# Shaping an antibody against a DUF4440 domain-containing protein

A phenylalanine set among tyrosines marks the site that this antibody Fv addresses on its target, a DUF4440 domain-containing protein from Exiguobacterium. Every structure and binding outcome below is computed rather than measured.

Target: MTLENTMHQLQESMLKGDLTQVSHLLSPEFTFIDALGRSFDAETYLDHYVDPENIRWLSRTDDFSYIDHFEDTAIQYSLTEDRFEYGTTQYVGRFRVVSVYRATTEGWKWHFGQLTSLDPS

Starting design: VH: QVQLVQSGGEVKKPGASVKVSCKASGYSLTNGPVSWVRQAPGQGLEWMGWIFAMFGQSKYAQKVQGRVSMTIDTHTSTANMELRSLRSDDTAVYYCAKEGVRRRRDGGYESDEVWGQGTTVTVSS VL: DVVMTQSPLSLPVTLGQPASISCRSSQSLVNSGGNTYLSWFQQRPGQSPRRLIYKVSNRDSGVPDRFSGSGSGTDFTLKISRVEAEDVGVYYCMQNLNETWTFGGGTKVEIK

Co-folded model of the target and the binder:
Amino acid sequence: MTLENTMHQLQESMLKGDLTQVSHLLSPEFTFIDALGRSFDAETYLDHYVDPENIRWLSRTDDFSYIDHFEDTAIQYSLTEDRFEYGTTQYVGRFRVVSVYRATTEGWKWHFGQLTSLDPS
Amino acid sequence: QVQLVQSGGEVKKPGASVKVSCKASGYSLTNGPVSWVRQAPGQGLEWMGWIFAMFGQSKYAQKVQGRVSMTIDTHTSTANMELRSLRSDDTAVYYCAKEGVRRRRDGGYESDEVWGQGTTVTVSS
Amino acid sequence: DVVMTQSPLSLPVTLGQPASISCRSSQSLVNSGGNTYLSWFQQRPGQSPRRLIYKVSNRDSGVPDRFSGSGSGTDFTLKISRVEAEDVGVYYCMQNLNETWTFGGGTKVEIK
Repeated sequence: MTLENTMHQLQESMLKGDLTQVSHLLSPEFTFIDALGRSFDAETYLDHYVDPENIRWLSRTDDFSYIDHFEDTAIQYSLTEDRFEYGTTQYVGRFRVVSVYRATTEGWKWHFGQLTSLDPS
Repeated sequence: QVQLVQSGGEVKKPGASVKVSCKASGYSLTNGPVSWVRQAPGQGLEWMGWIFAMFGQSKYAQKVQGRVSMTIDTHTSTANMELRSLRSDDTAVYYCAKEGVRRRRDGGYESDEVWGQGTTVTVSS
Repeated sequence: DVVMTQSPLSLPVTLGQPASISCRSSQSLVNSGGNTYLSWFQQRPGQSPRRLIYKVSNRDSGVPDRFSGSGSGTDFTLKISRVEAEDVGVYYCMQNLNETWTFGGGTKVEIK
């Protein structure tokens, strides 16, 4: 699976809340850092940020994205506007997202993500 | 049991600022947003904004944009709303509210909403 | 901003009888995924508000089943099947569709 296909499937699976598909696109050593600086592994990331029982992603629009591509590693830098449902209501947020992908024998995997808030509180 | 306890009432002069606090017990303010709503005497409810700490995001009603700041202190489990450059039409009862979302053992979720008791802010010269 | 218009402004009711409150939005409250973000709140005299209904028709925890919500698009209704004395208060609809939220003007329910 190419890097471009992995990135596309990851976004589609997140918007569908497809835990199984998202899990397949994560590396075994996956780490996510949220806007509070909290660290998540694959299991806790899926529970907090993917599981539609906790959060449902409605849309993501990329204002800007570029990729530094190396032999077996790629770093994606993006500015996003995300709409999501949490509990009973929808919300919108603006973020800087940094993602690291690694090539494996099973294709490209999401290895690391970090989310930083863009809007001042 | 989740409770939101707000700071006491205040009397302010026009041009001053007020900070209303909202302390949670039995619940984390980190996950899920805190909303602020006010009600002028004899009037309806007016949404002021929400703050969502886990995403570092907030949104404010247009009427108070530029004069309001909302913060979460995770150490003290306290939400704060500061309204600056007070005017007489800012006289109101100010409420905080938070949605409680609990994961049930069957894999589902229960949702309920908890409100603070209200804080009366009076702006008069 | 989305304008929320409630009717009637005042609703005198007889104990044990049904009550119905209307709410109209200036634009559709349906998002691209087909969800409709309309809530109903109750405020009893001297008390903080309490949410009754979210996403048109879902009752919040602990809300009696005599309360029901319905509607679509821009037109919504809160019904109380049999009014009880504790139902006295002001009822508000609120839209949660956009980045900023708005309440309706309120409907005062009184026992006549």

The prefixes H: and L: mark the antibody's heavy and light chains, each numbered sequentially, and unprefixed residues belong to the target. CDR-H2 initially covers that phenylalanine, Phe84, and its aromatic neighbours, while CDR-H3 and the light chain meet the more polar turn around Thr88. Each variant is made from, and compared with, the working design, meaning the best so far.

## Variant 1: L:Glu99

Should arginine be put in place of L:Glu99 in CDR-L3, recognition of the target is predicted to deteriorate. Both side chains pack on Val92, and the change removes a like-charge pairing with Glu81, so the contacts do not explain the loss. Glutamate stays.

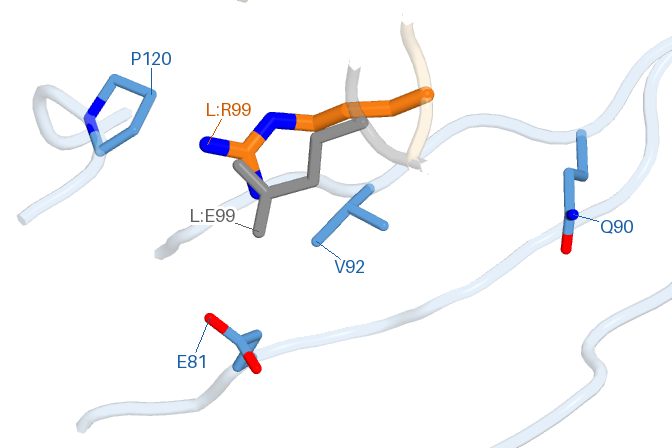
Arginine in place of L:Glu99 near Glu81 and Val92, with the old side chain gray, the new one orange and target residues blue. Throughout, dashed lines are the polar contacts of just the one model drawn; some don't hold up in repeat predictions, and the text doesn't count them.

## Variant 2: H:Ser111 and L:Tyr37

This variant has proline in place of H:Ser111 and glutamate in place of L:Tyr37; predicted affinity roughly matches the working design. The CDR-L1 tyrosine hydrogen-bonds to Glu85 and packs on Glu85, Thr89 and Gln90, whereas glutamate only grazes the surface. Proline, in CDR-H3, packs more closely on Thr88 than serine does and may compensate. Neither is kept.

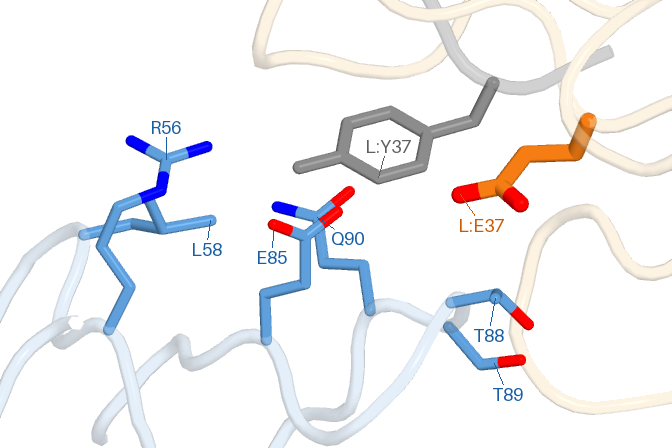
Glutamate in place of L:Tyr37, with Glu85, Thr89 and Gln90.

## Variant 3: L:Tyr37 and L:Asn96

In the variant with asparagine in place of L:Tyr37 and tyrosine in place of L:Asn96, the modelled hold is far weaker. Asparagine merely brushes Gln90. The new CDR-L3 tyrosine packs on Thr89 and bonds to the Thr88 backbone, where the old residue made little contact. Since variant 2 tolerates losing L:Tyr37, that loss alone may not be responsible. Both changes are dropped.

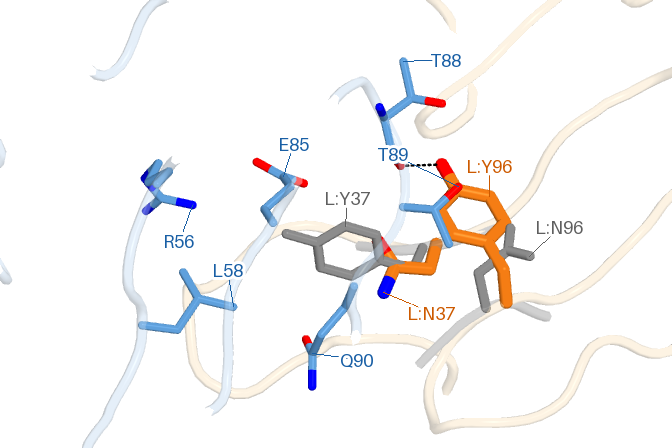
Asparagine in place of L:Tyr37 and tyrosine in place of L:Asn96, near Glu85, Thr88, Thr89 and Gln90.

## Variant 4: H:Phe52

With leucine in place of H:Phe52 in CDR-H2, predicted binding stays about level. Leucine packs on Phe84, Tyr86 and Tyr91 just as phenylalanine does, suggesting that this patch needs hydrophobic bulk but not necessarily a ring. Phenylalanine remains.

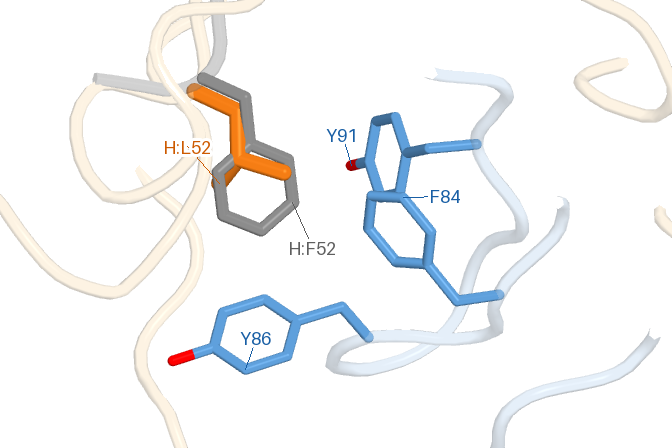
Leucine in place of H:Phe52, with Phe84, Tyr86 and Tyr91.

## Variant 5: H:Gly56

Should valine be put in place of H:Gly56 in CDR-H2, recognition is expected to improve. Valine preserves glycine's backbone hydrogen bond to Ser117 and adds packing on Ala35 and Ser117, while neighbouring H:Phe55 gains Leu115. The side chain probably fills space that glycine leaves empty. It joins the working design.

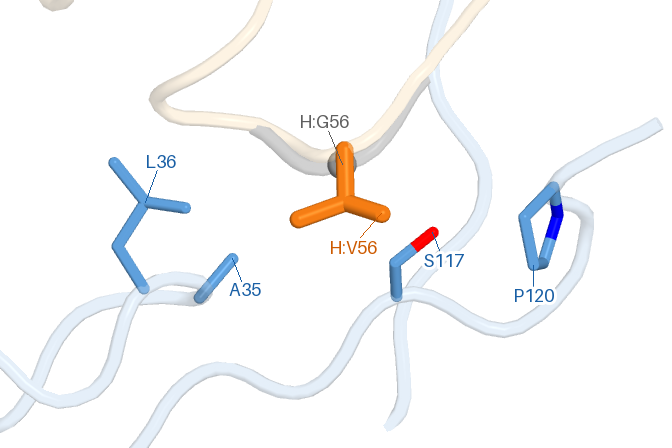
Valine in place of H:Gly56, with Ala35, Leu36 and Ser117.

## Variant 6: H:Phe52

Here arginine stands in place of H:Phe52; computed affinity drops sharply. Packing on Phe84 survives, but Tyr86 and Tyr91 are lost, and H:Val56 lets go of Ser117. A charged group probably sits poorly among rings that accept phenylalanine or leucine. The change is discarded.

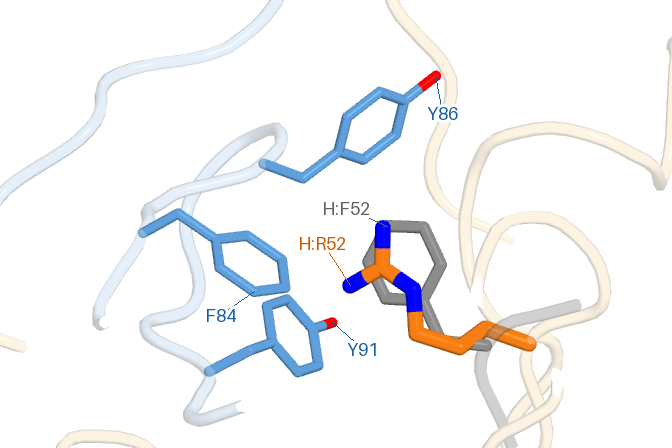
Arginine in place of H:Phe52, with Phe84, Tyr86 and Tyr91.

## Variant 7: L:Asn96

In the variant with alanine in place of L:Asn96, the predicted hold is stronger. Asparagine, which by now packs on and hydrogen-bonds to Thr89, gives way to a residue that bonds to Gln90 through its backbone. L:Glu99 also escapes its proximity to Glu81. Removing the polar side chain may let CDR-L3 settle better, and alanine is carried forward.

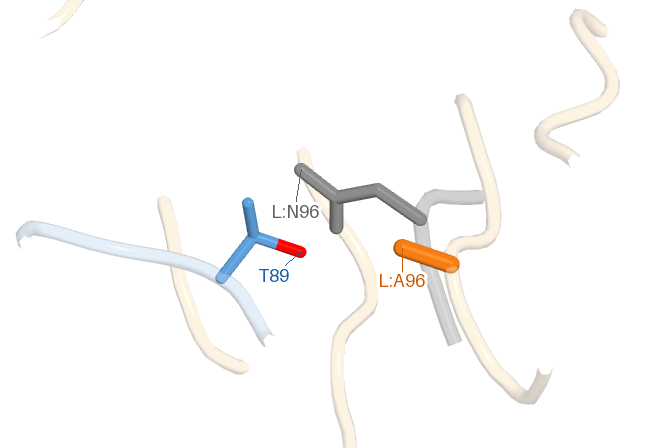
Alanine in place of L:Asn96, beside Thr89.

## Variant 8: H:Ala53 and H:Gln57

With leucine in place of H:Ala53 and isoleucine in place of H:Gln57, modelled binding rises. Leucine packs on Leu36, which alanine hardly reaches. Isoleucine gives up glutamine's hydrogen bonds to Ser117 and the Arg94 backbone, keeps Gly93 and Phe95, and adds Phe84 and Asp119. Broader nonpolar coverage by CDR-H2 seems to outweigh the lost bonds, though neither change can be credited alone. Both are kept.

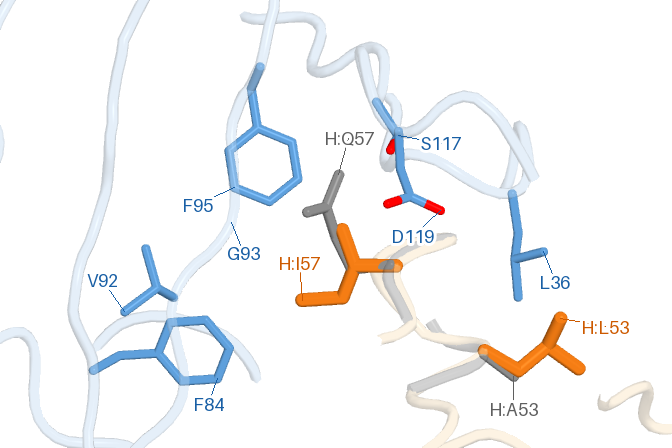
Leucine in place of H:Ala53 and isoleucine in place of H:Gln57, with Leu36, Phe84, Gly93 and Phe95.

## Variant 9: H:Arg102

Should alanine be put in place of H:Arg102 in CDR-H3, predicted recognition continues essentially unaltered. Arginine only skims Glu53, Asn54 and Thr88, and alanine makes no lasting contact, so the position appears peripheral. Arginine stays.

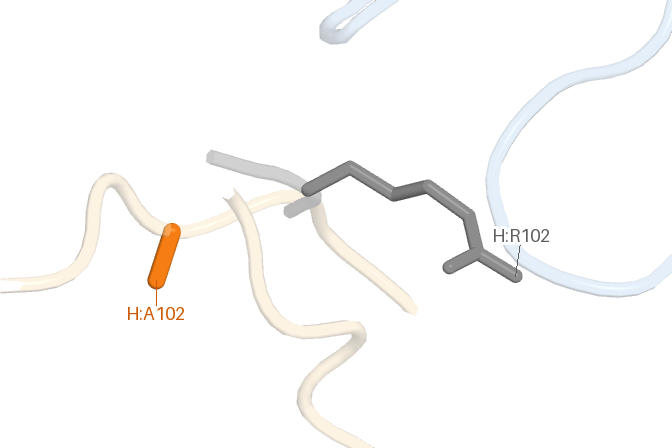
Alanine in place of H:Arg102, with the old binder laid onto the new pose and no target residue near enough to draw.

## Variant 10: H:Arg103 and L:Lys55

This variant carries glutamine in place of H:Arg103 and histidine in place of L:Lys55; expected affinity is about equal to the working design's. The arginine here only brushes the target, and glutamine loses touch. In CDR-L2, histidine trades lysine's salt bridge with Glu85 for hydrogen bonds to Glu85 and the Thr88 backbone, and avoids a like charge near Arg56. These effects may cancel. Neither change is adopted.

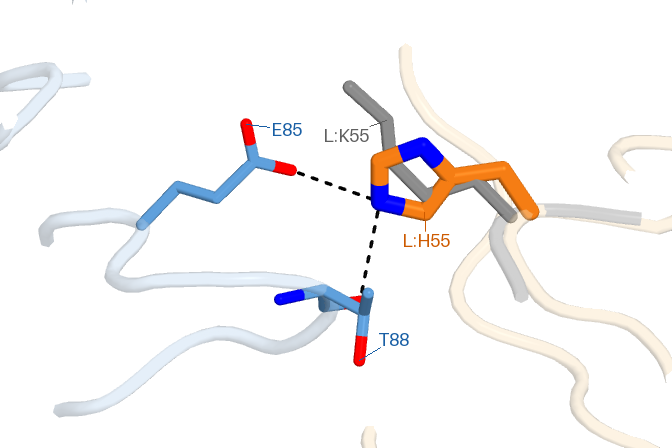
Histidine in place of L:Lys55, with Glu85 and Thr88.

## Variant 11: H:Pro33

In the variant with tyrosine in place of H:Pro33 in CDR-H1, the computed hold is little changed. Tyrosine keeps Tyr91 and exchanges Tyr86 for Thr89, while H:Asn31 loses its hydrogen bonds to Arg38 and Tyr86. The larger ring seems only to redistribute contacts, and proline remains.

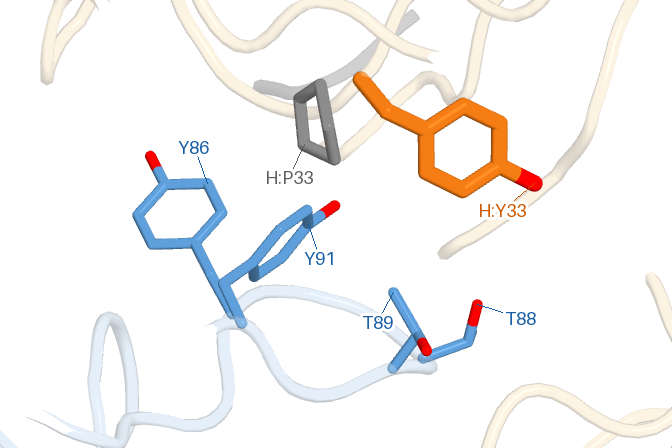
Tyrosine in place of H:Pro33, with Tyr86, Thr89 and Tyr91.

## Variant 12: L:Ala96

With leucine in place of L:Ala96, predicted binding stays roughly level. Leucine packs on Thr89 but lacks alanine's backbone bond to Gln90. Alanine's earlier advantage may therefore owe more to nonpolar character than to small size or that bond. Alanine is retained.

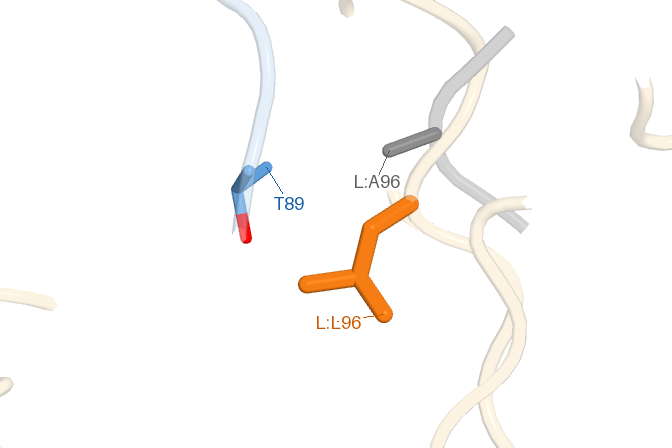
Leucine in place of L:Ala96, beside Thr89.

## Variant 13: H:Met54

Should leucine be put in place of H:Met54 in CDR-H2, recognition is predicted to deteriorate. Methionine packs on Tyr49, whereas leucine only grazes it and the region around Leu36; H:Asn31 also loses its bond to Arg38. The shorter, branched side chain probably lacks the reach. Methionine stays.

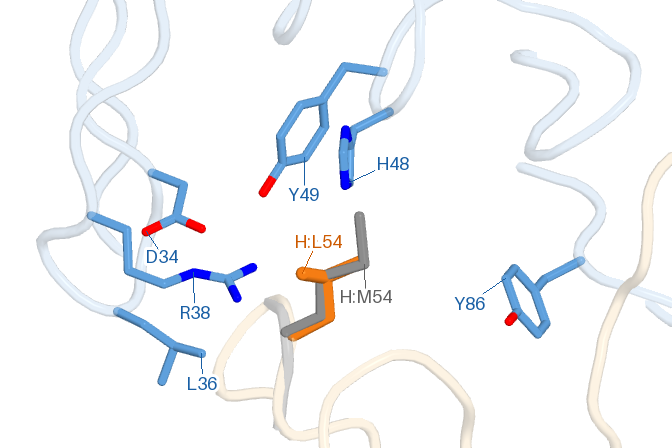
Leucine in place of H:Met54, with Leu36, Arg38 and Tyr49.

## Variant 14: H:Met54

Here glutamine stands in place of H:Met54; modelled affinity is close to that of the working design. Glutamine preserves the packing on Tyr49 and adds a hydrogen bond to it. Taken with the leucine result, this suggests that length and flexibility matter more here than hydrophobicity. Methionine is kept.

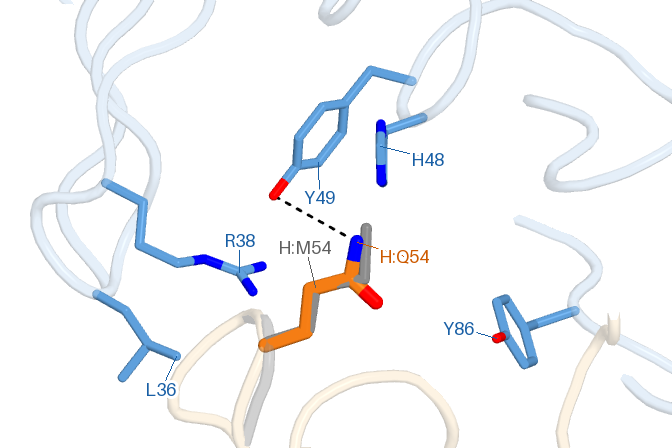
Glutamine in place of H:Met54, with Arg38, His48 and Tyr49.

## Variant 15: H:Ile57 and L:Asn31

In the variant with methionine in place of H:Ile57 and glutamate in place of L:Asn31, the predicted hold is much the same. Methionine keeps Phe84 and Gly93, trading Phe95 and Asp119 for Val92. In CDR-L1, glutamate forfeits asparagine's hydrogen bond to Gln90. The retained nonpolar packing may suffice, but neither change goes forward.

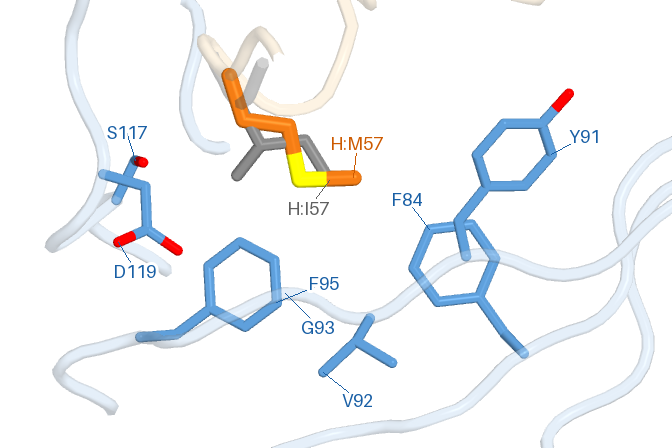
Methionine in place of H:Ile57, with Phe84, Val92, Gly93 and Phe95.

## Variant 16: H:Phe55 and L:Asn35

With lysine in place of H:Phe55 and glutamine in place of L:Asn35, computed binding falls steeply. Lysine still lies against Tyr49, Phe84 and Phe95, but loses the ring's contacts with Ile55, Trp57 and Leu115. Position L:35 makes only glancing contact either way. A charge in the hydrophobic pocket is the likelier cause, although it is not tested alone. Both changes are dropped.

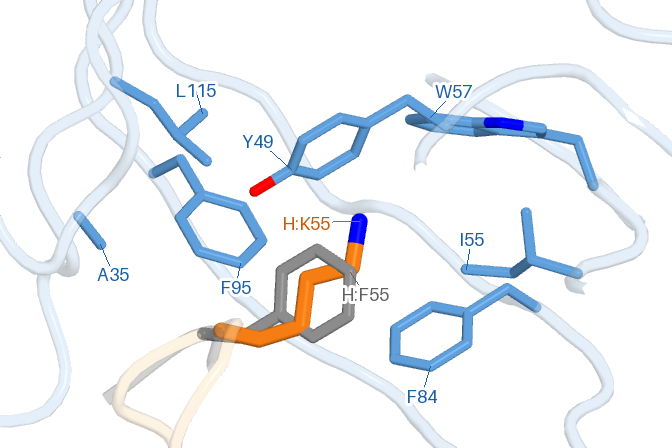
Lysine in place of H:Phe55, with Tyr49, Ile55, Trp57, Phe84, Phe95 and Leu115.

## The resulting design

The best design overall is variant 8, which carries H:Leu53, H:Val56, H:Ile57 and L:Ala96. It is predicted to bind far better than the starting design, and its interface is modelled with confidence.

Final design: VH: QVQLVQSGGEVKKPGASVKVSCKASGYSLTNGPVSWVRQAPGQGLEWMGWIFLMFVISKYAQKVQGRVSMTIDTHTSTANMELRSLRSDDTAVYYCAKEGVRRRRDGGYESDEVWGQGTTVTVSS VL: DVVMTQSPLSLPVTLGQPASISCRSSQSLVNSGGNTYLSWFQQRPGQSPRRLIYKVSNRDSGVPDRFSGSGSGTDFTLKISRVEAEDVGVYYCMQALNETWTFGGGTKVEIK

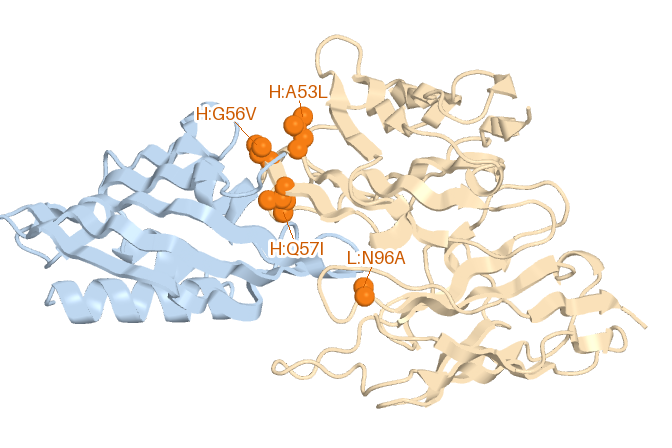
The final complex, with the target pale blue, the binder pale orange and side chains that differ from the start as orange spheres.

## What the target wants

The predictions favor a largely hydrophobic CDR-H2 over the aromatic patch around Phe84. That means phenylalanine at H:55 for the pocket lined by Trp57 and Phe95, phenylalanine or leucine at H:52, and a long, flexible methionine or glutamine at H:54 to reach Tyr49. Around these, they favor valine at H:56 and leucine at H:53 together with isoleucine at H:57.

At the polar edge, they favor alanine or leucine at L:96 and glutamate over arginine at L:99, which forms a salt bridge with Arg94 in the final model. H:Glu99 and L:Arg51 hydrogen-bond to Thr88, though neither is varied, while the arginines at H:102 and H:103 appear dispensable.

The predictions argue against positive charge at H:52 and probably H:55, leucine at H:54, and the pairing of asparagine at L:37 with tyrosine at L:96.